# Side-chain recognition in a minibinder for 3-dehydroquinate dehydratase

The target is 3-dehydroquinate dehydratase from Actinomycetota.

Target sequence: MKNIHLVNGPNLNLLGKREPEKYGNLTFEELIRTIGAYLEDKGLVLISNQSNQEGDIIDFIHKANADSNCLGLIINPGGYTHTSISIRDAILSIEHKTVEVHITDPSKREEFRQKNLIHDVVSTSIVGHGTDGYFEAVDYLIDNE

Starting binder sequence: MSVEEVVEEVVEELAERGLSAILIARDGEVFVFLNGRLAERRKTESVEEEELYYAPADKGRAEKVVRR

Backbone model:
């Protein structure tokens, strides 16, 4: 039985809770459950962790590296994408394929988001595909195991 | 209509449009999320437990994923 580790950084737990009266939005909990179901149907297990703390994210990456059943890592580091050398170095330290995911496209946002410290140390990046990007990341890991 | 029948109709319609979706069946409805935003609600038979589906467009076919 293989595990896919999913790590979400700051503020991703708030998905679906902004402006709900204007649109119904998928919540973070619903997203995680759906990804889990998608993996379960494929005989895989999702190990999902989210934190607003840089150190926790590093520890989750280390946990994935220590997991002998790890198929790969999916990471959306949130804003730490643009600032965290420490998360970058954690990703460099693991042997498993890593997929970077961003729900929105940072290149269409503020100037201070244009530096990406993660892109060049991951196996691939899926940017601006909304929540579908997580499922595309799963498929990438399965297809490239 | 059963949840399965509603989901099949939605998945077929989405495949014709080349769209991926997350579908959640609960409380007598199927909620269709396109890119994380609710696009549609369809009435169905009630279910005891929430059922979750992902229908990928990028594989040229819709895939059903069911959870208990």
């Amino acid at each position: 039985m293989k595990n896919i580790h999913l790590v979400n950084g700051p503020n991703l737990n708030l998905l679906g809770k902004r402006e709900p009266e204007k649109y119904g939005n998928l919540t973070f909990e619903e997203l995680i459950r759906t990804i889990g179901a998608y993996l379960e149907d494929k005989g895989l297990v999702l190990i999902s962790n989210q934190s607003n703390q840089e150190g926790d994210i590093i520890d989750f990456i280390h946990k994935a590296n220590a997991d002998s059943n790890c198929l790969g890592l999916i990471i959306n580091p949130g804003g730490y994408t643009h600032t965290s050398i420490s998360i970058r170095d954690a990703i460099l330290s693991i042997e498993h394929k890593t997929v970077e995911v961003h729900i929105t496209d940072p290149s269409k946002r503020e100037e201070f988001r244009q530096k990406n410290l993660i892109h060049d140390v991951v196996s691939t990046s899926i940017v601006g595909h909304g929540t579908d990007g997580y499922f595309e990341a799963v498929d990438y890991l399965i297809d490239n195991e | 209509m059963s949840v399965e029948e509603v989901v099949e109709e939605v998945v077929e319609e989405l495949a014709e449009r080349g769209l991926s979706a997350i579908l959640i069946a609960r409380d007598g409805e199927v909620f269709v999320f396109l890119n994380g935003r609710l696009a549609e609600r369809r009435k169905t038979e009630s279910v005891e437990e929430e059922e979750l589906y992902y229908a990928p467009a990028d594989k040229g076919r819709a895939e059903k994923v069911v959870r208990r």

Every structure and every effect on binding described here is computed, not measured.

## 1. Val10 to Ile

Val10, in the binder's first helix, has no lasting contact with the target. Versus the starting design, the Ile10 candidate is predicted to bind better, and it becomes the baseline.

Ile10 has no lasting contact either. Elsewhere, binder Lys59 loses its like-charge approach to target Lys42, and binder Gly36 loses a backbone hydrogen bond to target Thr131. The contacts do not clearly explain the gain.

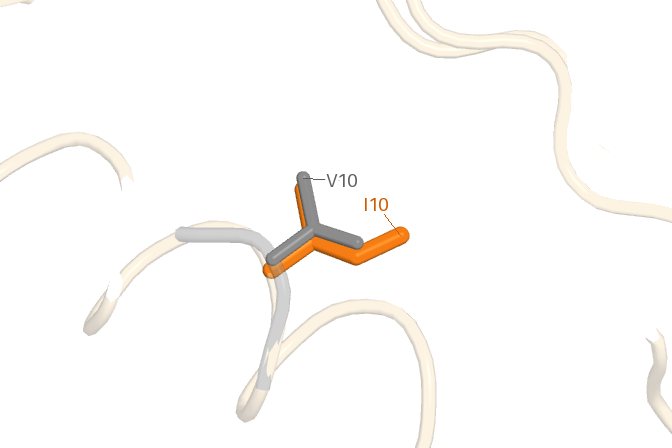
Val10 to Ile, with the old side chain gray and the new one orange; target residues, blue in close-ups, are too distant to appear here. Dashes in these pictures mark polar contacts in a single prediction; only those that persist from model to model count as bonds in the text.

## 2. Glu63 to Tyr

Binder loop residue Glu63 rests against target Tyr38, lies near the like-charged Asp41 and forms a salt bridge with Lys42. Introduce tyrosine and the result is a decline in predicted binding, so the baseline stands.

Tyr63 keeps only the Tyr38 contact. Losing the salt bridge may outweigh the relief from Asp41, although other contacts change too, with binder Arg37 now approaching the positive target Lys22.

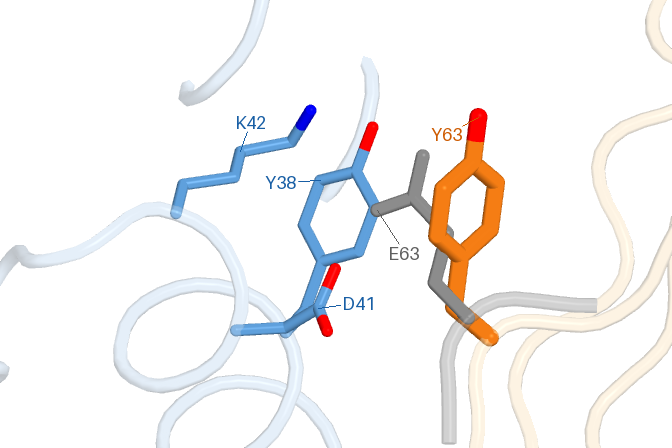
Glu63 to Tyr, with target Tyr38, Asp41 and Lys42.

## 3. Arg37 to Asn

Arg37, on the binder's third strand, forms a salt bridge with target Glu19. All told, the Asn37 candidate is modelled to bind more weakly and is set aside.

The short, neutral asparagine only grazes target Asn25. The missing ion pair is the likely cost, even though binder Gly36 regains its hydrogen bond to target Thr131.

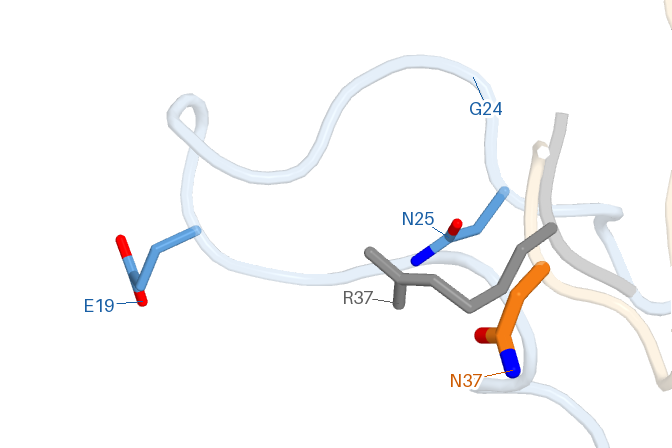
Arg37 to Asn, with target Glu19, Gly24 and Asn25.

## 4. Pro56 to Trp

Pro56 sits in a binder loop without a persistent target contact. With tryptophan there, the candidate is predicted to rank far below the baseline, and proline stays.

No reliable binding arrangement emerges. Proline restricts the backbone, so a bulky replacement lacking that restraint may disturb the loop following the fourth strand.

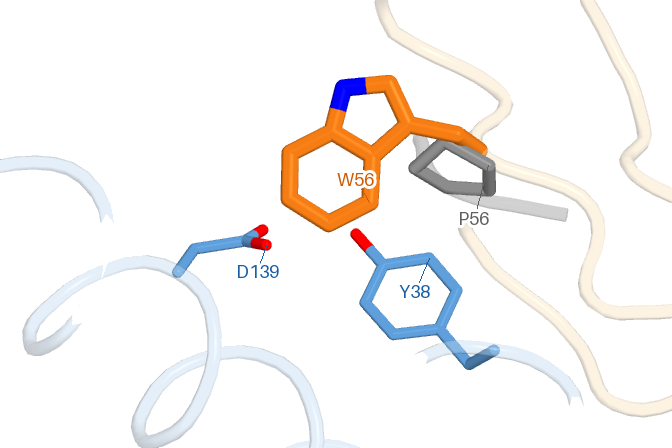
Pro56 to Trp, with target Tyr38 and Asp139.

## 5. Gly36 to Thr

Binder loop residue Gly36 shares a backbone-to-backbone hydrogen bond with target Leu26. For the Thr36 candidate, we would expect binding to be much stronger than the baseline's, and the mutation is carried forward.

Threonine preserves that bond and settles against target Leu15. Its binder neighbour Asn35 now touches target Gly130 and hydrogen-bonds to the Thr131 backbone, while binder Arg37 gives up its salt bridge with target Glu19. A small branched side chain plausibly fills space that glycine leaves empty, seating the loop more closely.

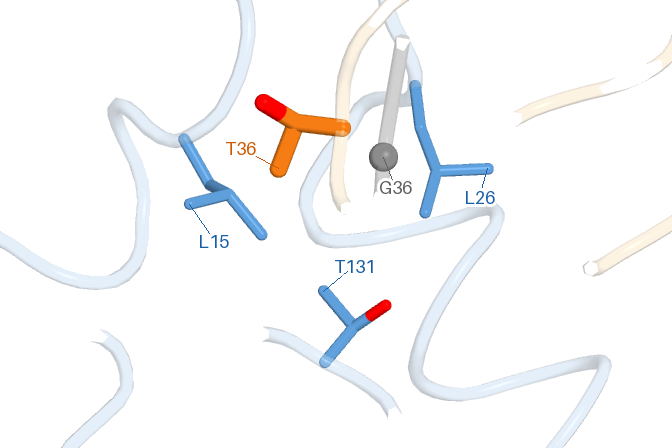
Gly36 to Thr, with target Leu15, Leu26 and Thr131.

## 6. Ile24 to Arg

Ile24, on the binder's first strand, lies against target Glu30. The Arg24 candidate binds far worse, by prediction, and is dropped.

Arg24 pairs with Glu30 and hydrogen-bonds to the backbone of target Tyr23, but binder Arg26 loses its own bridge to Glu30. The mutation appears to trade one ion pair for another while sacrificing the packing of isoleucine, a residue well suited to strands.

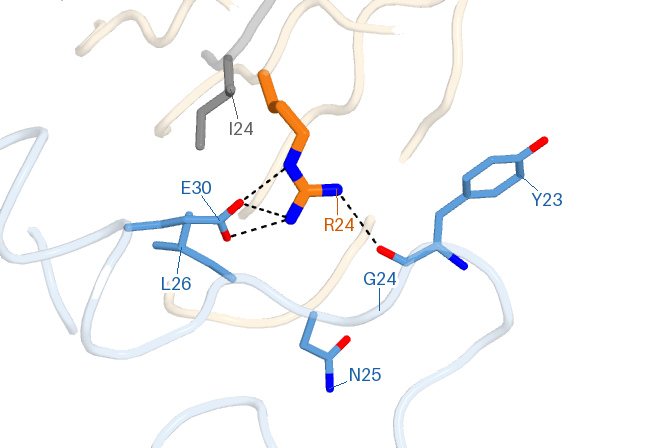
Ile24 to Arg, with target Tyr23, Leu26 and Glu30.

## 7. Leu52 to Ile

Leu52, on the binder's fourth strand, leans on target Arg33. Versus the baseline, the Ile52 candidate is computed to bind much worse, so leucine remains.

Isoleucine touches both Arg33 and target Thr34, so the contacts do not account for the loss. Branching closer to the backbone may fit this site poorly.

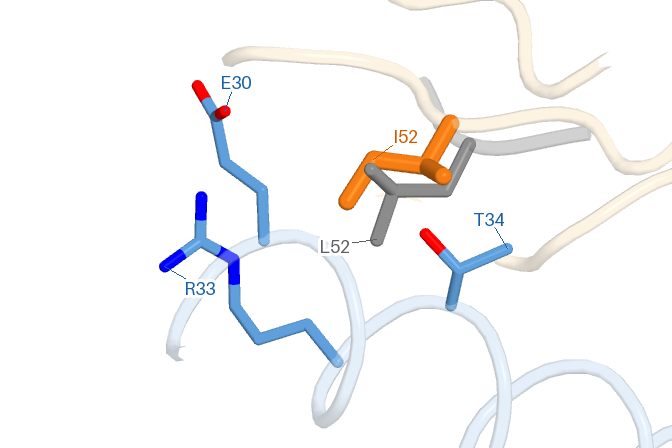
Leu52 to Ile, with target Glu30, Arg33 and Thr34.

## 8. Arg37 to Asn alongside Thr36

In the present baseline, binder Arg37 only brushes target Asn25. Introduce asparagine and there is essentially no shift in predicted binding; the baseline keeps arginine.

Asn37 makes the same faint contact. Unlike in candidate 3, there is no salt bridge with target Glu19 to lose, which suggests that the cost of a mutation depends on what the residue is doing in that particular design.

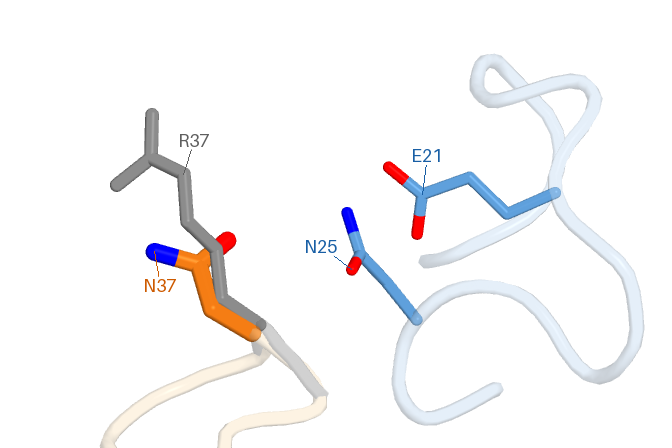
Arg37 to Asn, with target Glu21 and Asn25.

## 9. Tyr54 to Ile

Tyr54, on the binder's fourth strand, nestles against target Tyr38 and Phe135. All told, the Ile54 candidate is predicted to bind far more weakly and is discarded.

The binder can no longer be placed with confidence. Isoleucine is hydrophobic, but it probably lacks the reach and flat face needed to meet these aromatic rings.

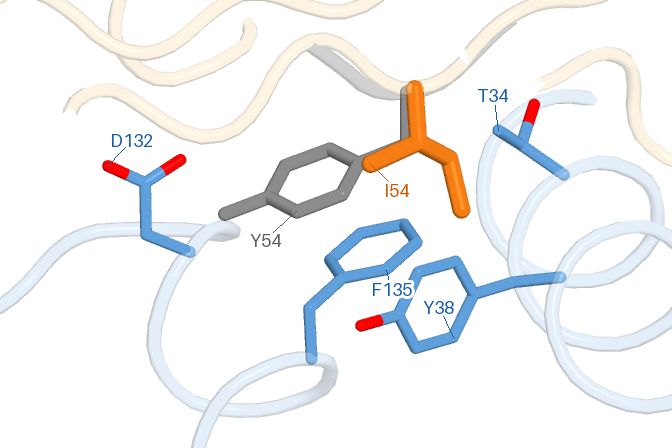
Tyr54 to Ile, overlaid on the baseline pose, with target Tyr38 and Phe135.

## 10. Tyr53 to Arg

Tyr53, on the same binder strand, makes only glancing contact with target Thr34. With arginine there, the candidate is expected to rank far below the baseline, which is retained.

Its position on the target is uncertain. So faint a contact hardly explains this; the tyrosine may instead support the binder's own fold.

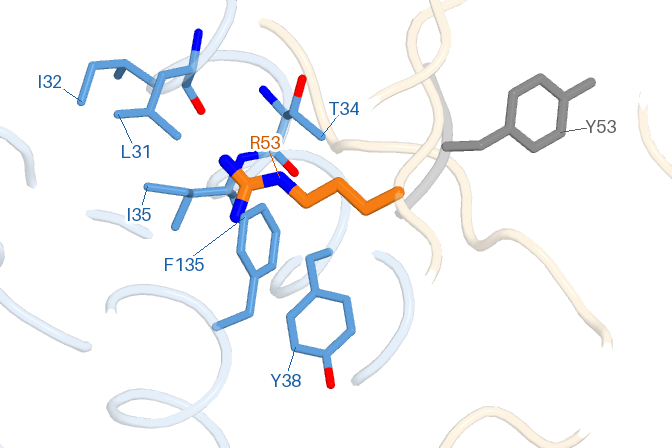
Tyr53 to Arg, overlaid on the baseline pose, with target Thr34, Tyr38 and Phe135.

## 11. Ile24 to Lys

Binder Ile24 still lies against target Glu30. For the Lys24 candidate, we would expect much weaker binding than the baseline's, and isoleucine stays.

The binder shifts, Lys24 forms a salt bridge with Glu30, and binder Arg26 again loses that partner. Both positive replacements seem to compete with an existing ion pair while giving up nonpolar packing.

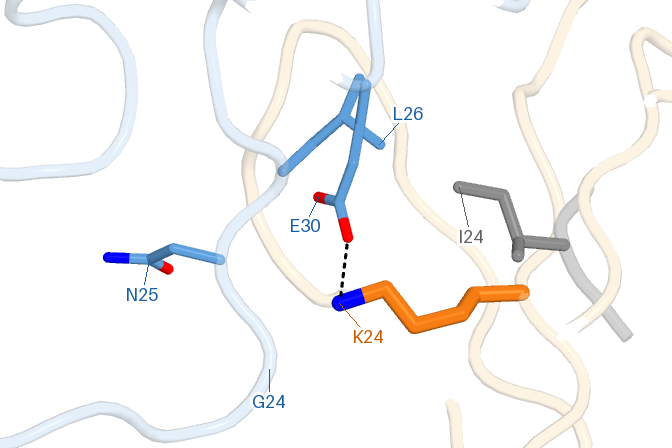
Ile24 to Lys, with target Asn25, Leu26 and Glu30.

## 12. Glu50 to Tyr

Binder loop residue Glu50 forms a salt bridge with target Arg33 while lying near the like-charged Glu30. The Tyr50 candidate binds far worse, according to the prediction, and is not kept.

No dependable complex is obtained. A neutral ring cannot replace the ion pair, which is probably worth more than any relief from repulsion.

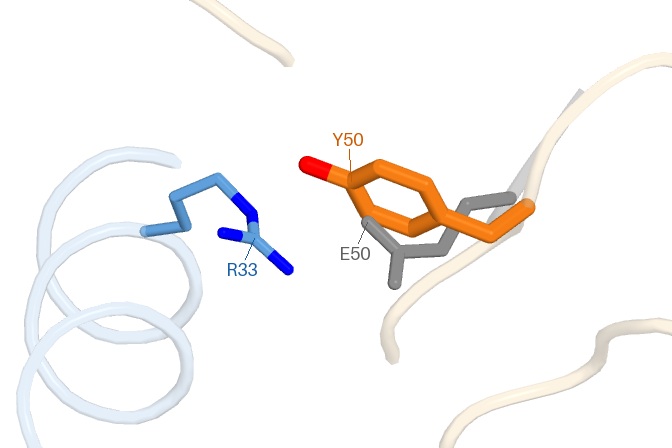
Glu50 to Tyr, overlaid on the baseline pose, with target Arg33.

## 13. Ser20 to Ala

Ser20, in a binder loop, just skims target Asp132. Versus the baseline, the Ala20 candidate is modelled to bind much worse, so serine is retained.

Alanine now presses against Asp132. A methyl group may be a poorer neighbour for a carboxylate than a hydroxyl is, though the contacts alone do not explain so large a loss.

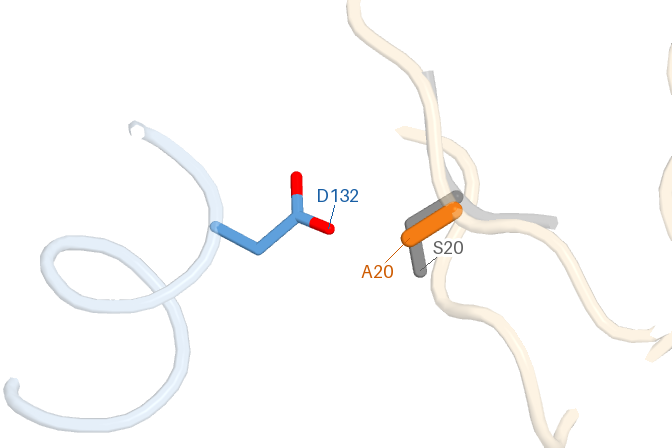
Ser20 to Ala, with target Asp132.

## 14. Tyr54 to Asn

Binder Tyr54 meets the rings of target Tyr38 and Phe135. Introduce asparagine and predicted binding declines steeply, leaving the baseline unchanged.

The candidate has no well-defined placement. A small polar residue fares poorly just as the aliphatic isoleucine does, pointing to a need for a large aromatic surface.

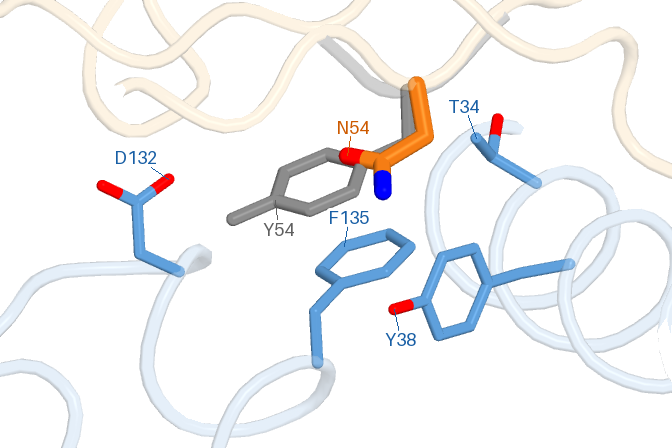
Tyr54 to Asn, overlaid on the baseline pose, with target Tyr38 and Phe135.

## 15. Glu50 to Arg

This mutation reverses the charge of binder Glu50, which pairs with target Arg33 near Glu30. All told, the Arg50 candidate is computed to bind far more weakly and is rejected.

No trustworthy binding geometry results. Arginine could in principle pair with Glu30, but this outcome and that of tyrosine suggest that Arg33 is the partner that matters.

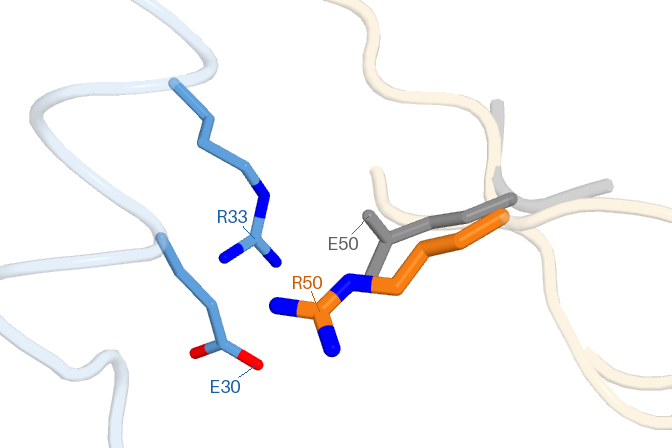
Glu50 to Arg, overlaid on the baseline pose, with target Glu30 and Arg33.

## 16. Phe33 to Glu

Phe33, on the binder's second strand, covers target loop residues Asn25 and Leu26. With glutamate there, the candidate is predicted to fall far below the baseline, and phenylalanine stays.

How this candidate would dock is unresolved. Glutamate presumably removes hydrophobic cover from Leu26 and brings a charge that is costly to bury.

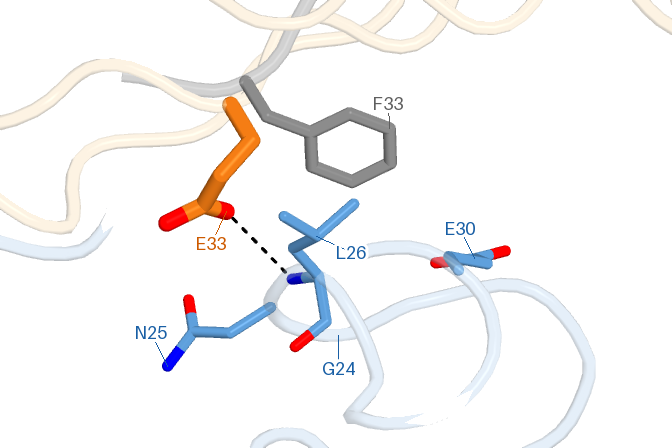
Phe33 to Glu, with target Asn25, Leu26 and Glu30.

## 17. Phe31 to Arg

Phe31, also on the binder's second strand, has no sustained contact with the target. For the Arg31 candidate, we would expect stronger binding than the baseline's, and it becomes the new baseline.

Arg31 forms a salt bridge with target Glu30, and binder Arg26 keeps its own, although it now lies near the positive target Arg33. The binder shifts, with its Thr36 gaining hydrogen bonds to the backbone of target Tyr23 and Asn25. In contrast to position 24, this site seems to add an ion pair without displacing one.

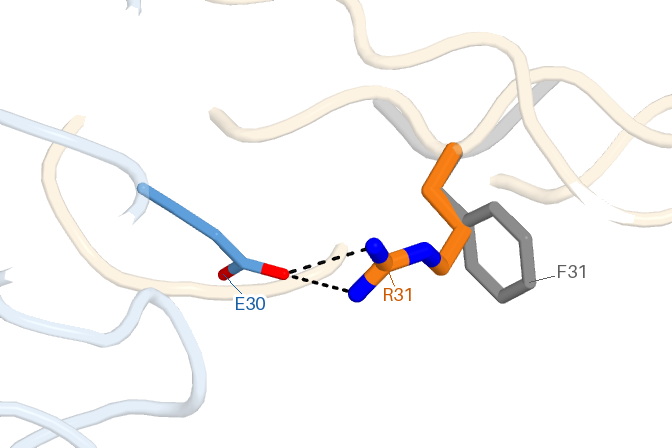
Phe31 to Arg, with target Glu30.

## 18. Glu50 to Asp

Binder Glu50 still pairs with target Arg33; aspartate offers the same charge on a shorter chain. The Asp50 candidate binds far worse, as modelled, so glutamate remains.

The Arg33 bridge survives, but binder Arg31 loses target Glu30, and binder Thr36 loses its bonds to target Tyr23 and Asn25. Holding the bridge at shorter reach may pull the binder out of alignment.

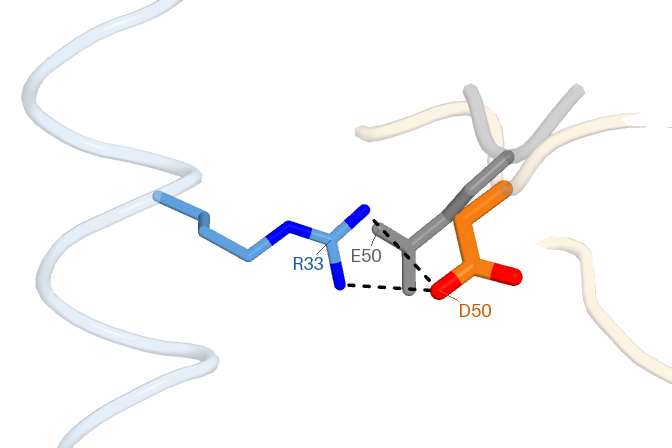
Glu50 to Asp, with target Arg33.

## 19. Ile22 to Phe

Ile22, on the binder's first strand, fits among target Leu26, Thr34 and Phe135. Versus the baseline, the Phe22 candidate is predicted to bind much worse and is not adopted.

No convincing bound arrangement is found. The rigid ring is probably too large for the space isoleucine occupies.

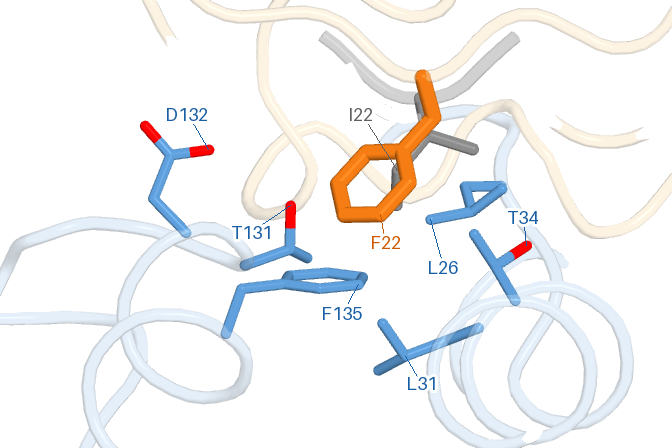
Ile22 to Phe, overlaid on the baseline pose, with target Leu26, Thr34 and Phe135.

## The resulting design

The best design is candidate 17, which combines Val10 to Ile, Gly36 to Thr and Phe31 to Arg. It is predicted to bind far better than the starting design, with a confidently modelled interface.

Final binder sequence: MSVEEVVEEIVEELAERGLSAILIARDGEVRVFLNTRLAERRKTESVEEEELYYAPADKGRAEKVVRR

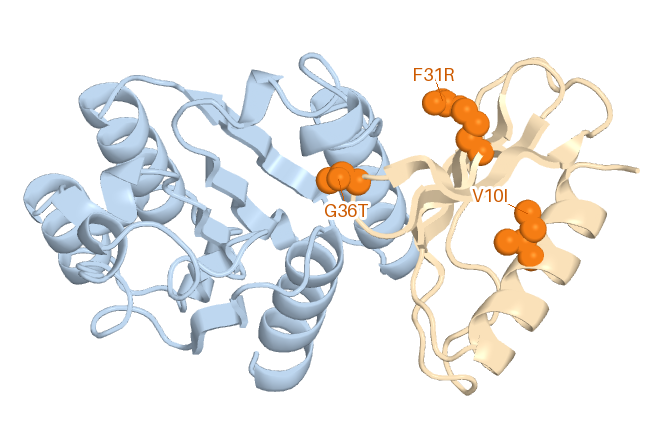
The final complex, with the target pale blue, the binder pale orange and the mutated side chains as orange spheres.

## What the target asks of a binder

The predictions favor a sheet bearing closely fitted hydrophobic side chains. Binder Ile22 supplies a compact branched group for target Leu26, Thr34 and Phe135. Binder Phe33 lays a ring over target Asn25 and Leu26, and binder Tyr54 does the same for target Tyr38 and Phe135. At binder position 52, against target Arg33 and Thr34, leucine is preferred to its isomer.

Around this core, they favor threonine over glycine at binder position 36, where it touches target Leu15 and hydrogen-bonds to the backbone of the target loop from Tyr23 to Leu26. They also favor precisely placed charges: binder Arg26 and Arg31 for target Glu30, and the full reach of binder Glu50 for target Arg33. Ile10 is preferred to valine in the binder's helix, for reasons that remain unclear.

The predictions argue against a positive charge at binder position 24, a bulky ring at 22, removing the ring at 33 or 54, and shortening, neutralizing or reversing the acid at 50. They also support keeping binder Ser20, Tyr53 and Pro56, where the replacements tried are costly despite little or no direct contact with the target.